Biochemist: The target is holo-[acyl-carrier-protein] synthase: MIVGVGIDVVDVARFEQTLERTPALRDRLFTVDEASLPINSLAARFAAKEALAKALGAPAGMHWTDATVARRDGGQPYLVITGTVQSRANDLGIQSFHLSMSHDAGIASAVVVAEG

The starting design is a 68-residue minibinder: GLSLEEQLGQLKDQLLDIMVDLAEAAEKTGDPELKKTLEDRFDDMFNIMAKVSAERARVIAADEAANQ

In silico complex, binder last:
Amino acid sequence: MIVGVGIDVVDVARFEQTLERTPALRDRLFTVDEASLPINSLAARFAAKEALAKALGAPAGMHWTDATVARRDGGQPYLVITGTVQSRANDLGIQSFHLSMSHDAGIASAVVVAEG
Amino acid sequence: GLSLEEQLGQLKDQLLDIMVDLAEAAEKTGDPELKKTLEDRFDDMFNIMAKVSAERARVIAADEAANQ
Repeated sequence: MIVGVGIDVVDVARFEQTLERTPALRDRLFTVDEASLPINSLAARFAAKEALAKALGAPAGMHWTDATVARRDGGQPYLVITGTVQSRANDLGIQSFHLSMSHDAGIASAVVVAEG
Repeated sequence: GLSLEEQLGQLKDQLLDIMVDLAEAAEKTGDPELKKTLEDRFDDMFNIMAKVSAERARVIAADEAANQ
């Protein structure tokens, strides 16, 4: 059963300007390997993390480094959940997450469905 | 003034700006206790931003329903 749904959209140009203001944001949000990805991909991953937060009910006390985006062989993205985010998912009875990401026309978007 | 939807959109932008400042300060400090505090505040701002974004979506949906 669906426990929660979250969606987020990110203006790619504005996100790029934000990252250019401080490298620290990039380091806080992304791994070293991710940092070389195109800006559209980075914006989509930021959207995915915010969509996840919404799907969990935007709970306090989360460490959002406990959630990252990975890709399977064929390029399908999925969420890797640990720590505080995994604990919240367990409290809500969530057994799996489904992730979709897209970018087009200067917008990056992500949808997260939490299933229990 | 701004409509509620526009105010929530501006607040979301302001929260992202705060997150930028927190991330930069956390990277620059040599004090590990302050670093942890700033990183915790970063995560707090992210959570608040998600709540603001969700409320904005509800306000947009309610406004569109009222115009039908």

How does it sit on the target?

Structural biologist: Every structure and binding effect here is computed rather than measured. The binder presents two helices. Along helix 1, its Lys12, Asp13 and Asp17 form salt bridges, while Leu16, Val20 and Ala23 lie against the target's Thr18, Thr22 and Ala24. Along helix 2, its Phe42 and Phe46 meet a surface that includes the target's Leu25, Leu29 and Trp64, and its Asp43 pairs with the target's Arg28.

Biochemist: The first round is Glu27Tyr, in helix 1. The glutamate rests on the target's Ala24, near the like charge of its Asp27. Is this an upgrade?

Structural biologist: No, it's a predicted downgrade, so the starting design remains the baseline. The variant cannot be placed reliably on the target, which leaves no contacts to explain the loss.

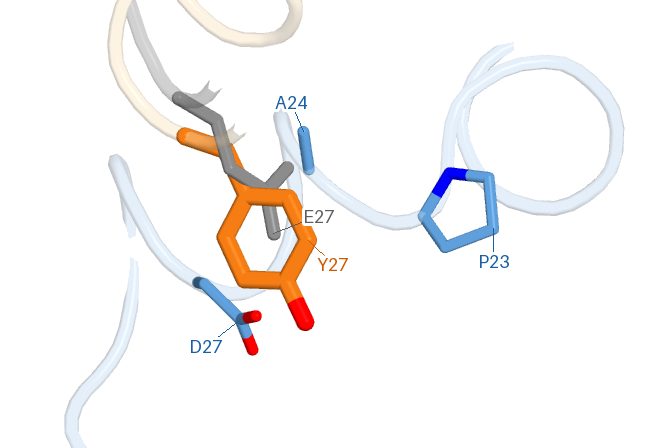
Glu27Tyr near the target's Ala24 and Asp27, with the old side chain gray, the new one orange and target residues blue. Throughout, dashed lines are the polar contacts of just the one model drawn; some don't hold up in repeat predictions, and the text doesn't count them.

Biochemist: In helix 2, Asn47 hydrogen-bonds to the target's Pro59 backbone and to Trp64, and also leans on that tryptophan. Does Asn47Ser cost us anything?

Structural biologist: No, it gains predicted binding and becomes the baseline. Serine keeps both hydrogen bonds, though it gives up the packing against Trp64. A shorter polar side chain probably fits more easily beside this target loop while satisfying the same partners.

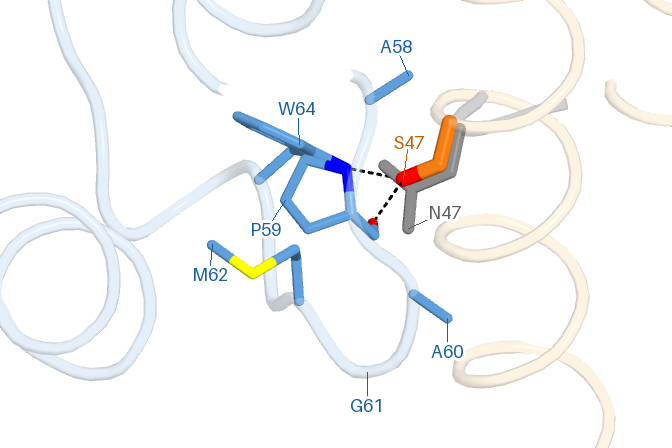
Asn47Ser beside the target's Ala58, Pro59 and Trp64.

Biochemist: Asp13, in helix 1, forms a salt bridge with the target's Arg14. How should Asp13Asn be ranked?

Structural biologist: About level with the baseline in predicted binding, so aspartate stays. Asparagine lies against Arg14 and hydrogen-bonds to it, suggesting that a neutral polar contact can stand in for this charge pair.

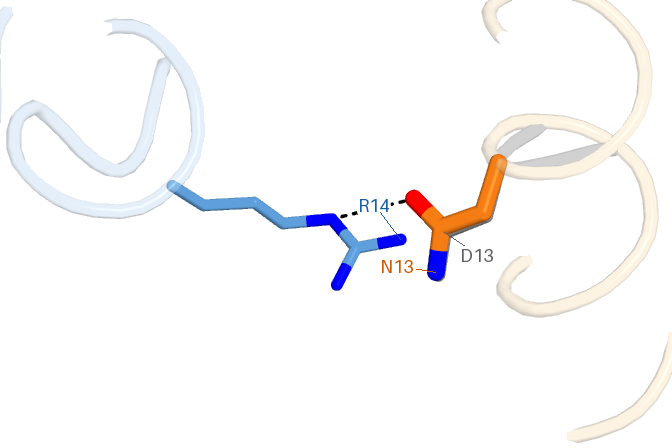
Asp13Asn with the target's Arg14.

Biochemist: Back to the binder's Ser47, with its hydrogen bonds to the target's Pro59 and Trp64. Does Ser47Leu disrupt the association?

Structural biologist: Yes, the predicted disruption is severe, and we keep serine. No dependable bound arrangement emerges. A leucine side chain can make neither hydrogen bond, and its bulk may also crowd the loop.

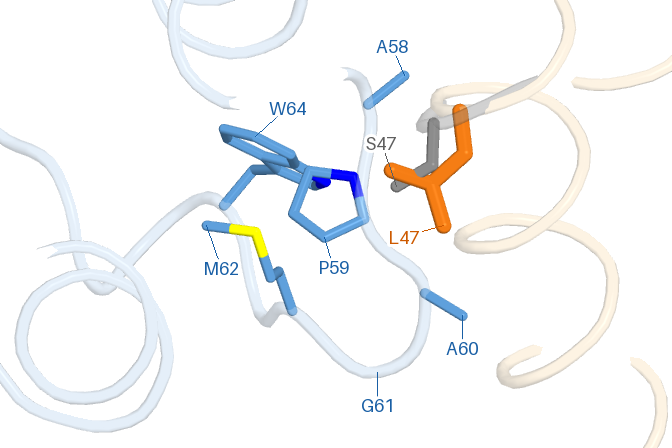
Ser47Leu among the target's Pro59, Met62 and Trp64.

Biochemist: Glu27Lys reverses the binder's charge where it touches the target's Ala24 and approaches Asp27. Gain, loss or no change?

Structural biologist: Essentially no change is predicted, and the baseline stands. Lysine still rests on Ala24 and removes the pairing of like charges. That repulsion seems to cost little, perhaps because water screens it.

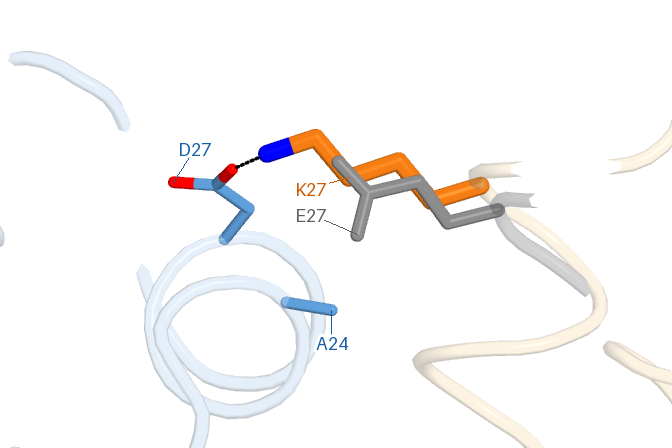
Glu27Lys next to the target's Ala24 and Asp27.

Biochemist: In the baseline, Met49 of helix 2 lies against the target's Phe46 and Glu50. Can you tell me whether Met49Arg damages the interface?

Structural biologist: It is predicted to benefit binding instead, so Arg49 joins Ser47 in the baseline. Arginine forms a salt bridge with Glu50, while elsewhere the binder's Leu16 eases away from the target's Thr18. Giving an acidic neighbor a positive partner is the likely advantage.

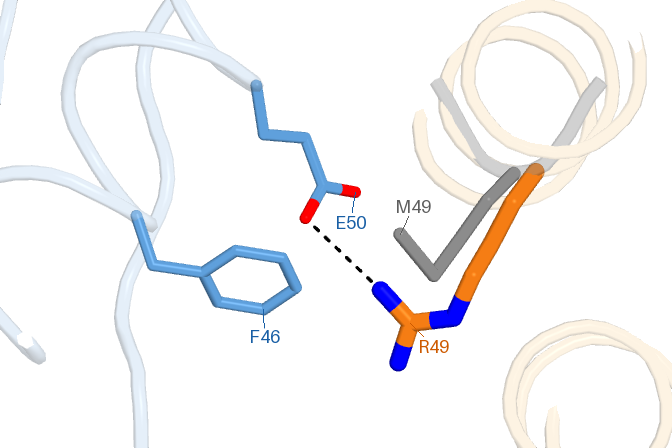
Met49Arg facing the target's Phe46 and Glu50.

Biochemist: The binder's own Phe46, in helix 2, sits among the target's Leu29, Phe46, Lys49, Glu50, Ala53 and Trp64. Is Phe46Arg an upgrade?

Structural biologist: No, it's a large predicted downgrade, and phenylalanine stays. The variant has no trustworthy placement. The mutation presumably removes extensive ring packing and puts a charge into a largely nonpolar pocket, where shedding its water would be costly.

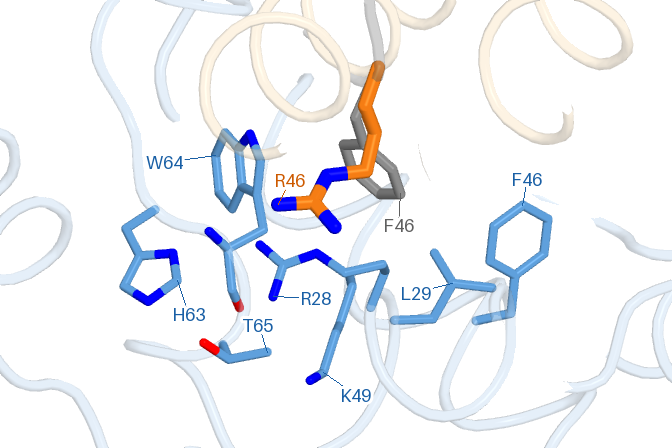
Phe46Arg laid onto the earlier design's pose, with the target's Leu29, Phe46, Lys49 and Trp64.

Biochemist: Ser47Ile changes the binder serine that hydrogen-bonds to the target's Pro59 and Trp64. Is there a cost?

Structural biologist: Yes, a great deal of predicted binding is lost, so serine remains. Isoleucine touches the target's Ala58, Pro59 and Trp64 but makes neither hydrogen bond. The binder's Asp43 also loses its contact with the target's His63 and its bond to the Trp64 backbone. Together with leucine, this suggests that nonpolar bulk is a poor replacement for a small polar group here.

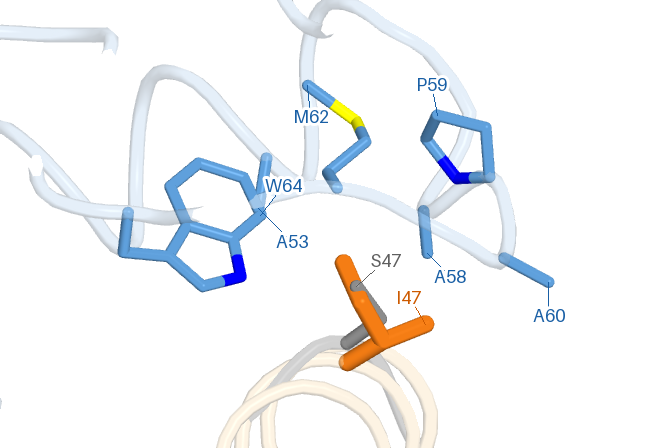
Ser47Ile beside the target's Ala58, Pro59 and Trp64.

Biochemist: Phe42, in helix 2, nestles against the target's Leu25, Arg28 and Leu29. Where does Phe42His rank?

Structural biologist: Below the baseline in the predictions, so it is set aside. Histidine only grazes Leu25 and Arg28, although the binder's Leu16 regains the target's Thr18. The smaller, more polar ring probably covers this leucine patch less well.

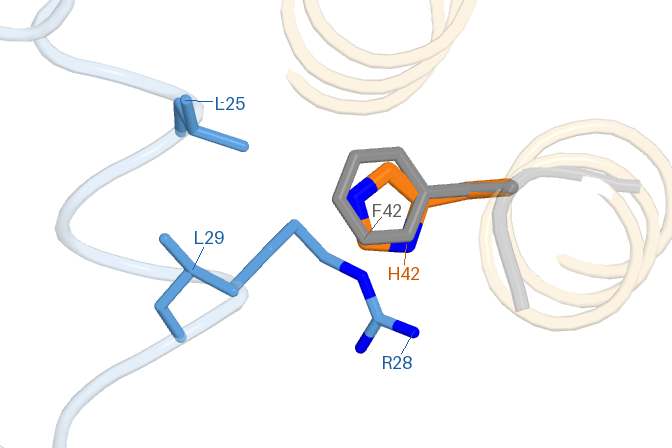
Phe42His with the target's Leu25, Arg28 and Leu29.

Biochemist: Take that same phenylalanine on the target's Leu25, Arg28 and Leu29. Does Phe42Asp disrupt the association?

Structural biologist: Yes, modelled association is weaker, and Phe42 stays. Aspartate forms a salt bridge with Arg28 but leaves the leucines. Among other shifts, the binder's Met19 and Ala23 reach the target's Leu25, while its Asp43 loses the target's His63. The new contacts apparently cannot repay the loss of the ring.

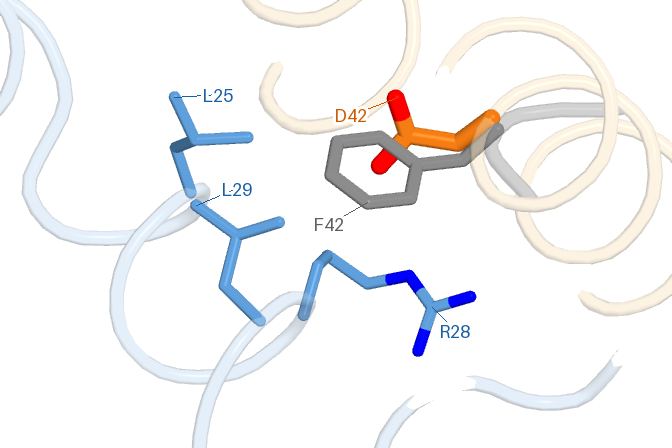
Phe42Asp amid the target's Leu25, Arg28 and Leu29.

Biochemist: Leu16, in helix 1, only brushes the target's Thr18 in the baseline. Gain, loss or no change from Leu16Glu?

Structural biologist: A large predicted loss, so leucine is kept. The variant finds no convincing position on the target. That light contact hardly explains so big an effect, though a charge may be difficult to accommodate between the two proteins.

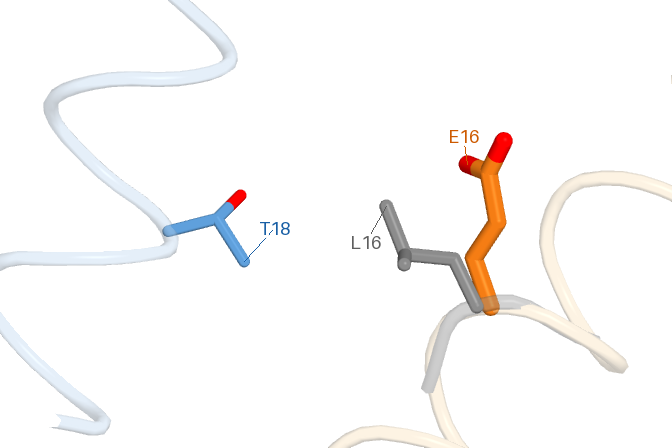
Leu16Glu laid onto the earlier design's pose, near the target's Thr18.

Biochemist: One helical turn along, the binder's Val20 rests on the target's Thr22. Would Val20Ala damage the interface?

Structural biologist: No, it is expected to help binding, and Ala20 joins Ser47 and Arg49 in the baseline. Alanine touches both Thr22 and Leu25 of the target. The binder's Leu16 now packs against the target's Thr18 and Phe46, and Arg49 reaches that ring too, although the binder's Phe46 loses the target's Leu29. The smaller side chain may let the helices settle closer.

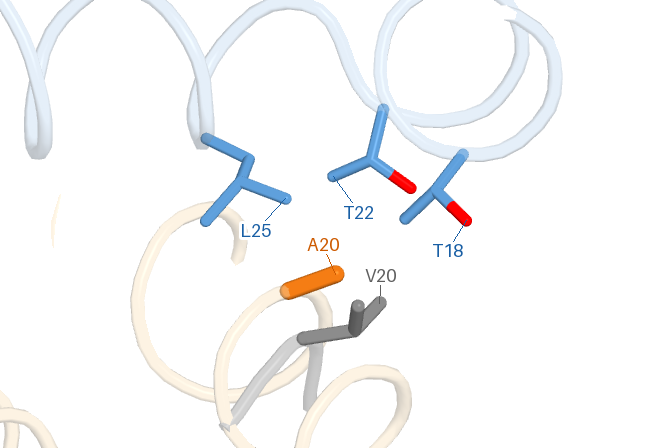
Val20Ala with the target's Thr18, Thr22 and Leu25.

Biochemist: The binder's Glu27 still sits on the target's Ala24, near Asp27. Is Glu27Val an upgrade?

Structural biologist: No, it's a predicted sideways move and isn't carried forward. Valine makes only glancing contact with Ala24, so close packing there appears to contribute little.

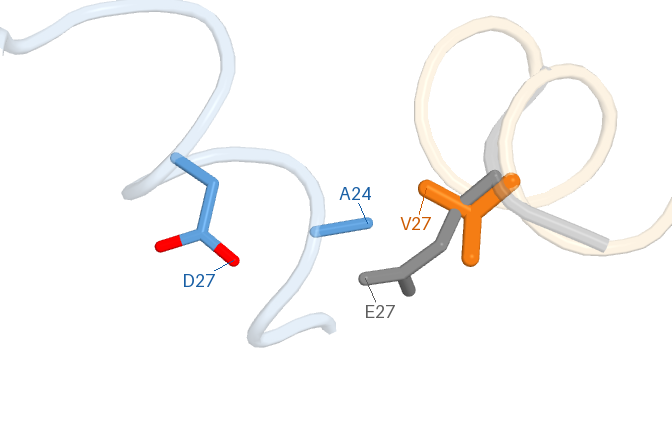
Glu27Val near the target's Ala24 and Asp27.

Biochemist: Does Glu27Leu, replacing the same glutamate by the target's Ala24 and Asp27, cost us anything?

Structural biologist: No, predicted binding holds, and the baseline is unchanged. Leucine keeps the Ala24 contact, but its nonpolar surface seems to find nothing more to cover.

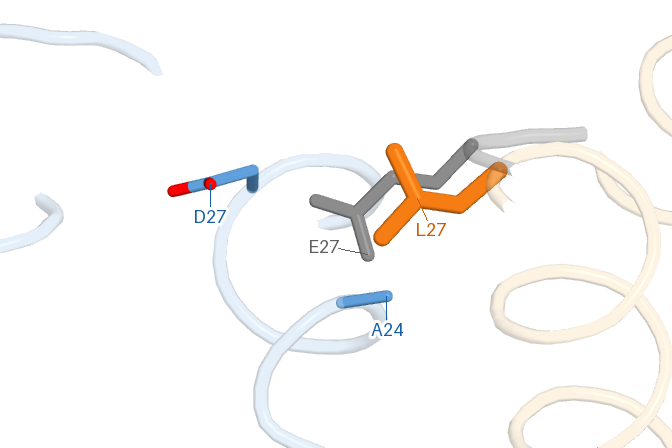
Glu27Leu beside the target's Ala24 and Asp27.

Biochemist: Phe42Glu replaces the binder's ring on the target's Leu25, Arg28 and Leu29. How should it be ranked?

Structural biologist: Far below the baseline in predicted binding, so phenylalanine stays. There is no reliable model of this complex. As with histidine and aspartate, lost hydrophobic packing is the likely cause, though the contacts don't say why glutamate fares so badly.

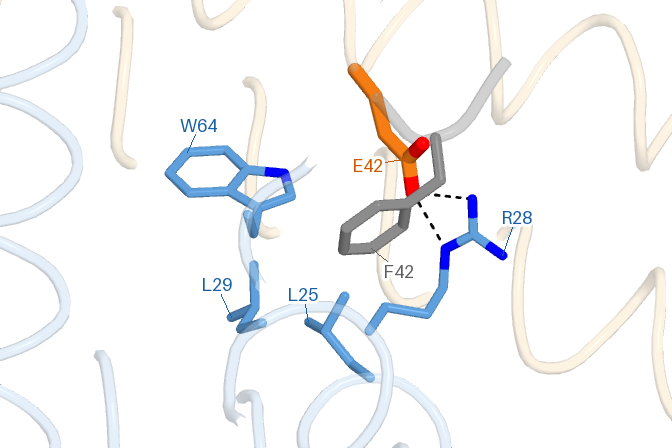
Phe42Glu with the target's Leu25, Arg28, Leu29 and Trp64.

Biochemist: And Glu27His, where the binder's glutamate touches the target's Ala24 close to Asp27? Does that disrupt the association?

Structural biologist: No, computed association is about the same, and glutamate is retained. Histidine also rests on Ala24. The position seems tolerant of varied chemistry, with tyrosine the unexplained exception.

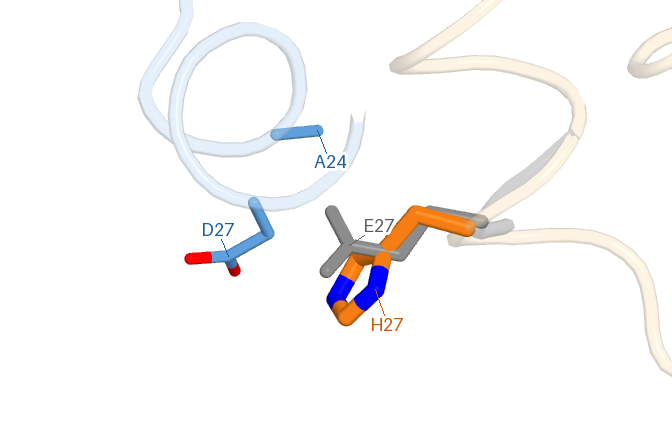
Glu27His next to the target's Ala24 and Asp27.

Biochemist: The binder's Arg49 lies against the target's Phe46 and forms a salt bridge with its Glu50. Gain, loss or no change from Arg49Trp?

Structural biologist: A predicted loss, so arginine stays. Tryptophan contacts the target's Asp8, Phe46 and Glu50, and some packing is added elsewhere. However, the salt bridge to Glu50 goes, as does the one between the binder's Lys12 and the target's Asp8. As the comparison with methionine also suggests, this acidic patch probably favors a positive charge over packing alone.

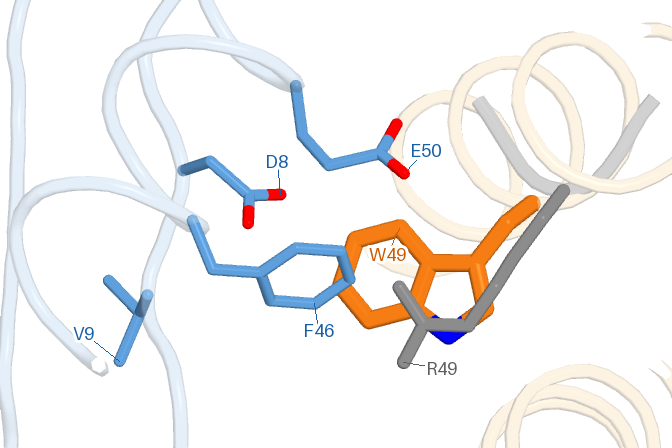
Arg49Trp among the target's Asp8, Val9, Phe46 and Glu50.

Biochemist: Which design comes out best overall?

Structural biologist: The one carrying Val20Ala, Asn47Ser and Met49Arg. Its predicted binding is far better than the starting design's, and its interface is modelled with confidence. Its sequence is: GLSLEEQLGQLKDQLLDIMADLAEAAEKTGDPELKKTLEDRFDDMFSIRAKVSAERARVIAADEAANQ

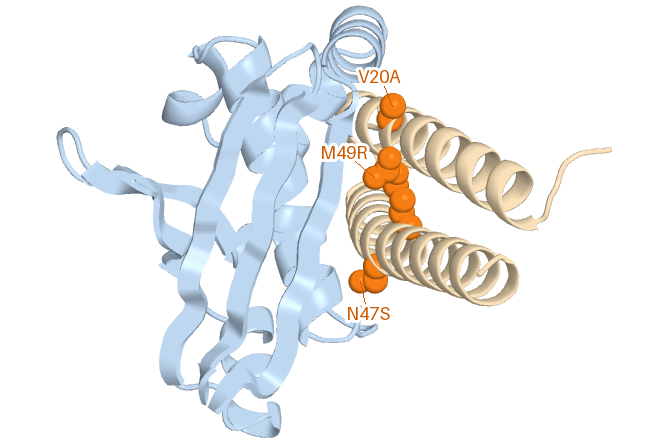
The whole final complex, with the target pale blue, the binder pale orange and the side chains of Ala20, Ser47 and Arg49 as orange spheres.

Biochemist: So what does this target want from a binder?

Structural biologist: The predictions favor a hydrophobic center, with the binder's Phe42 on the target's Leu25 and Leu29, its Phe46 against the target's Phe46 and Trp64, and its Leu16 alongside. The charged replacements at these binder positions all fare worse, even one that forms a salt bridge, and so does histidine at 42.

Around that center, they favor a small side chain such as alanine at binder position 20, and a small hydrogen-bonding one such as serine at 47, facing the target's Pro59 and Trp64. Leucine and isoleucine are best avoided at 47. At binder position 49, they prefer arginine, paired with the target's Glu50, to methionine or tryptophan.

There is more freedom elsewhere on the binder. Position 13 accepts aspartate or asparagine, and position 27 accepts glutamate, lysine, valine, leucine or histidine with little change in predicted binding, though tyrosine is disfavored there.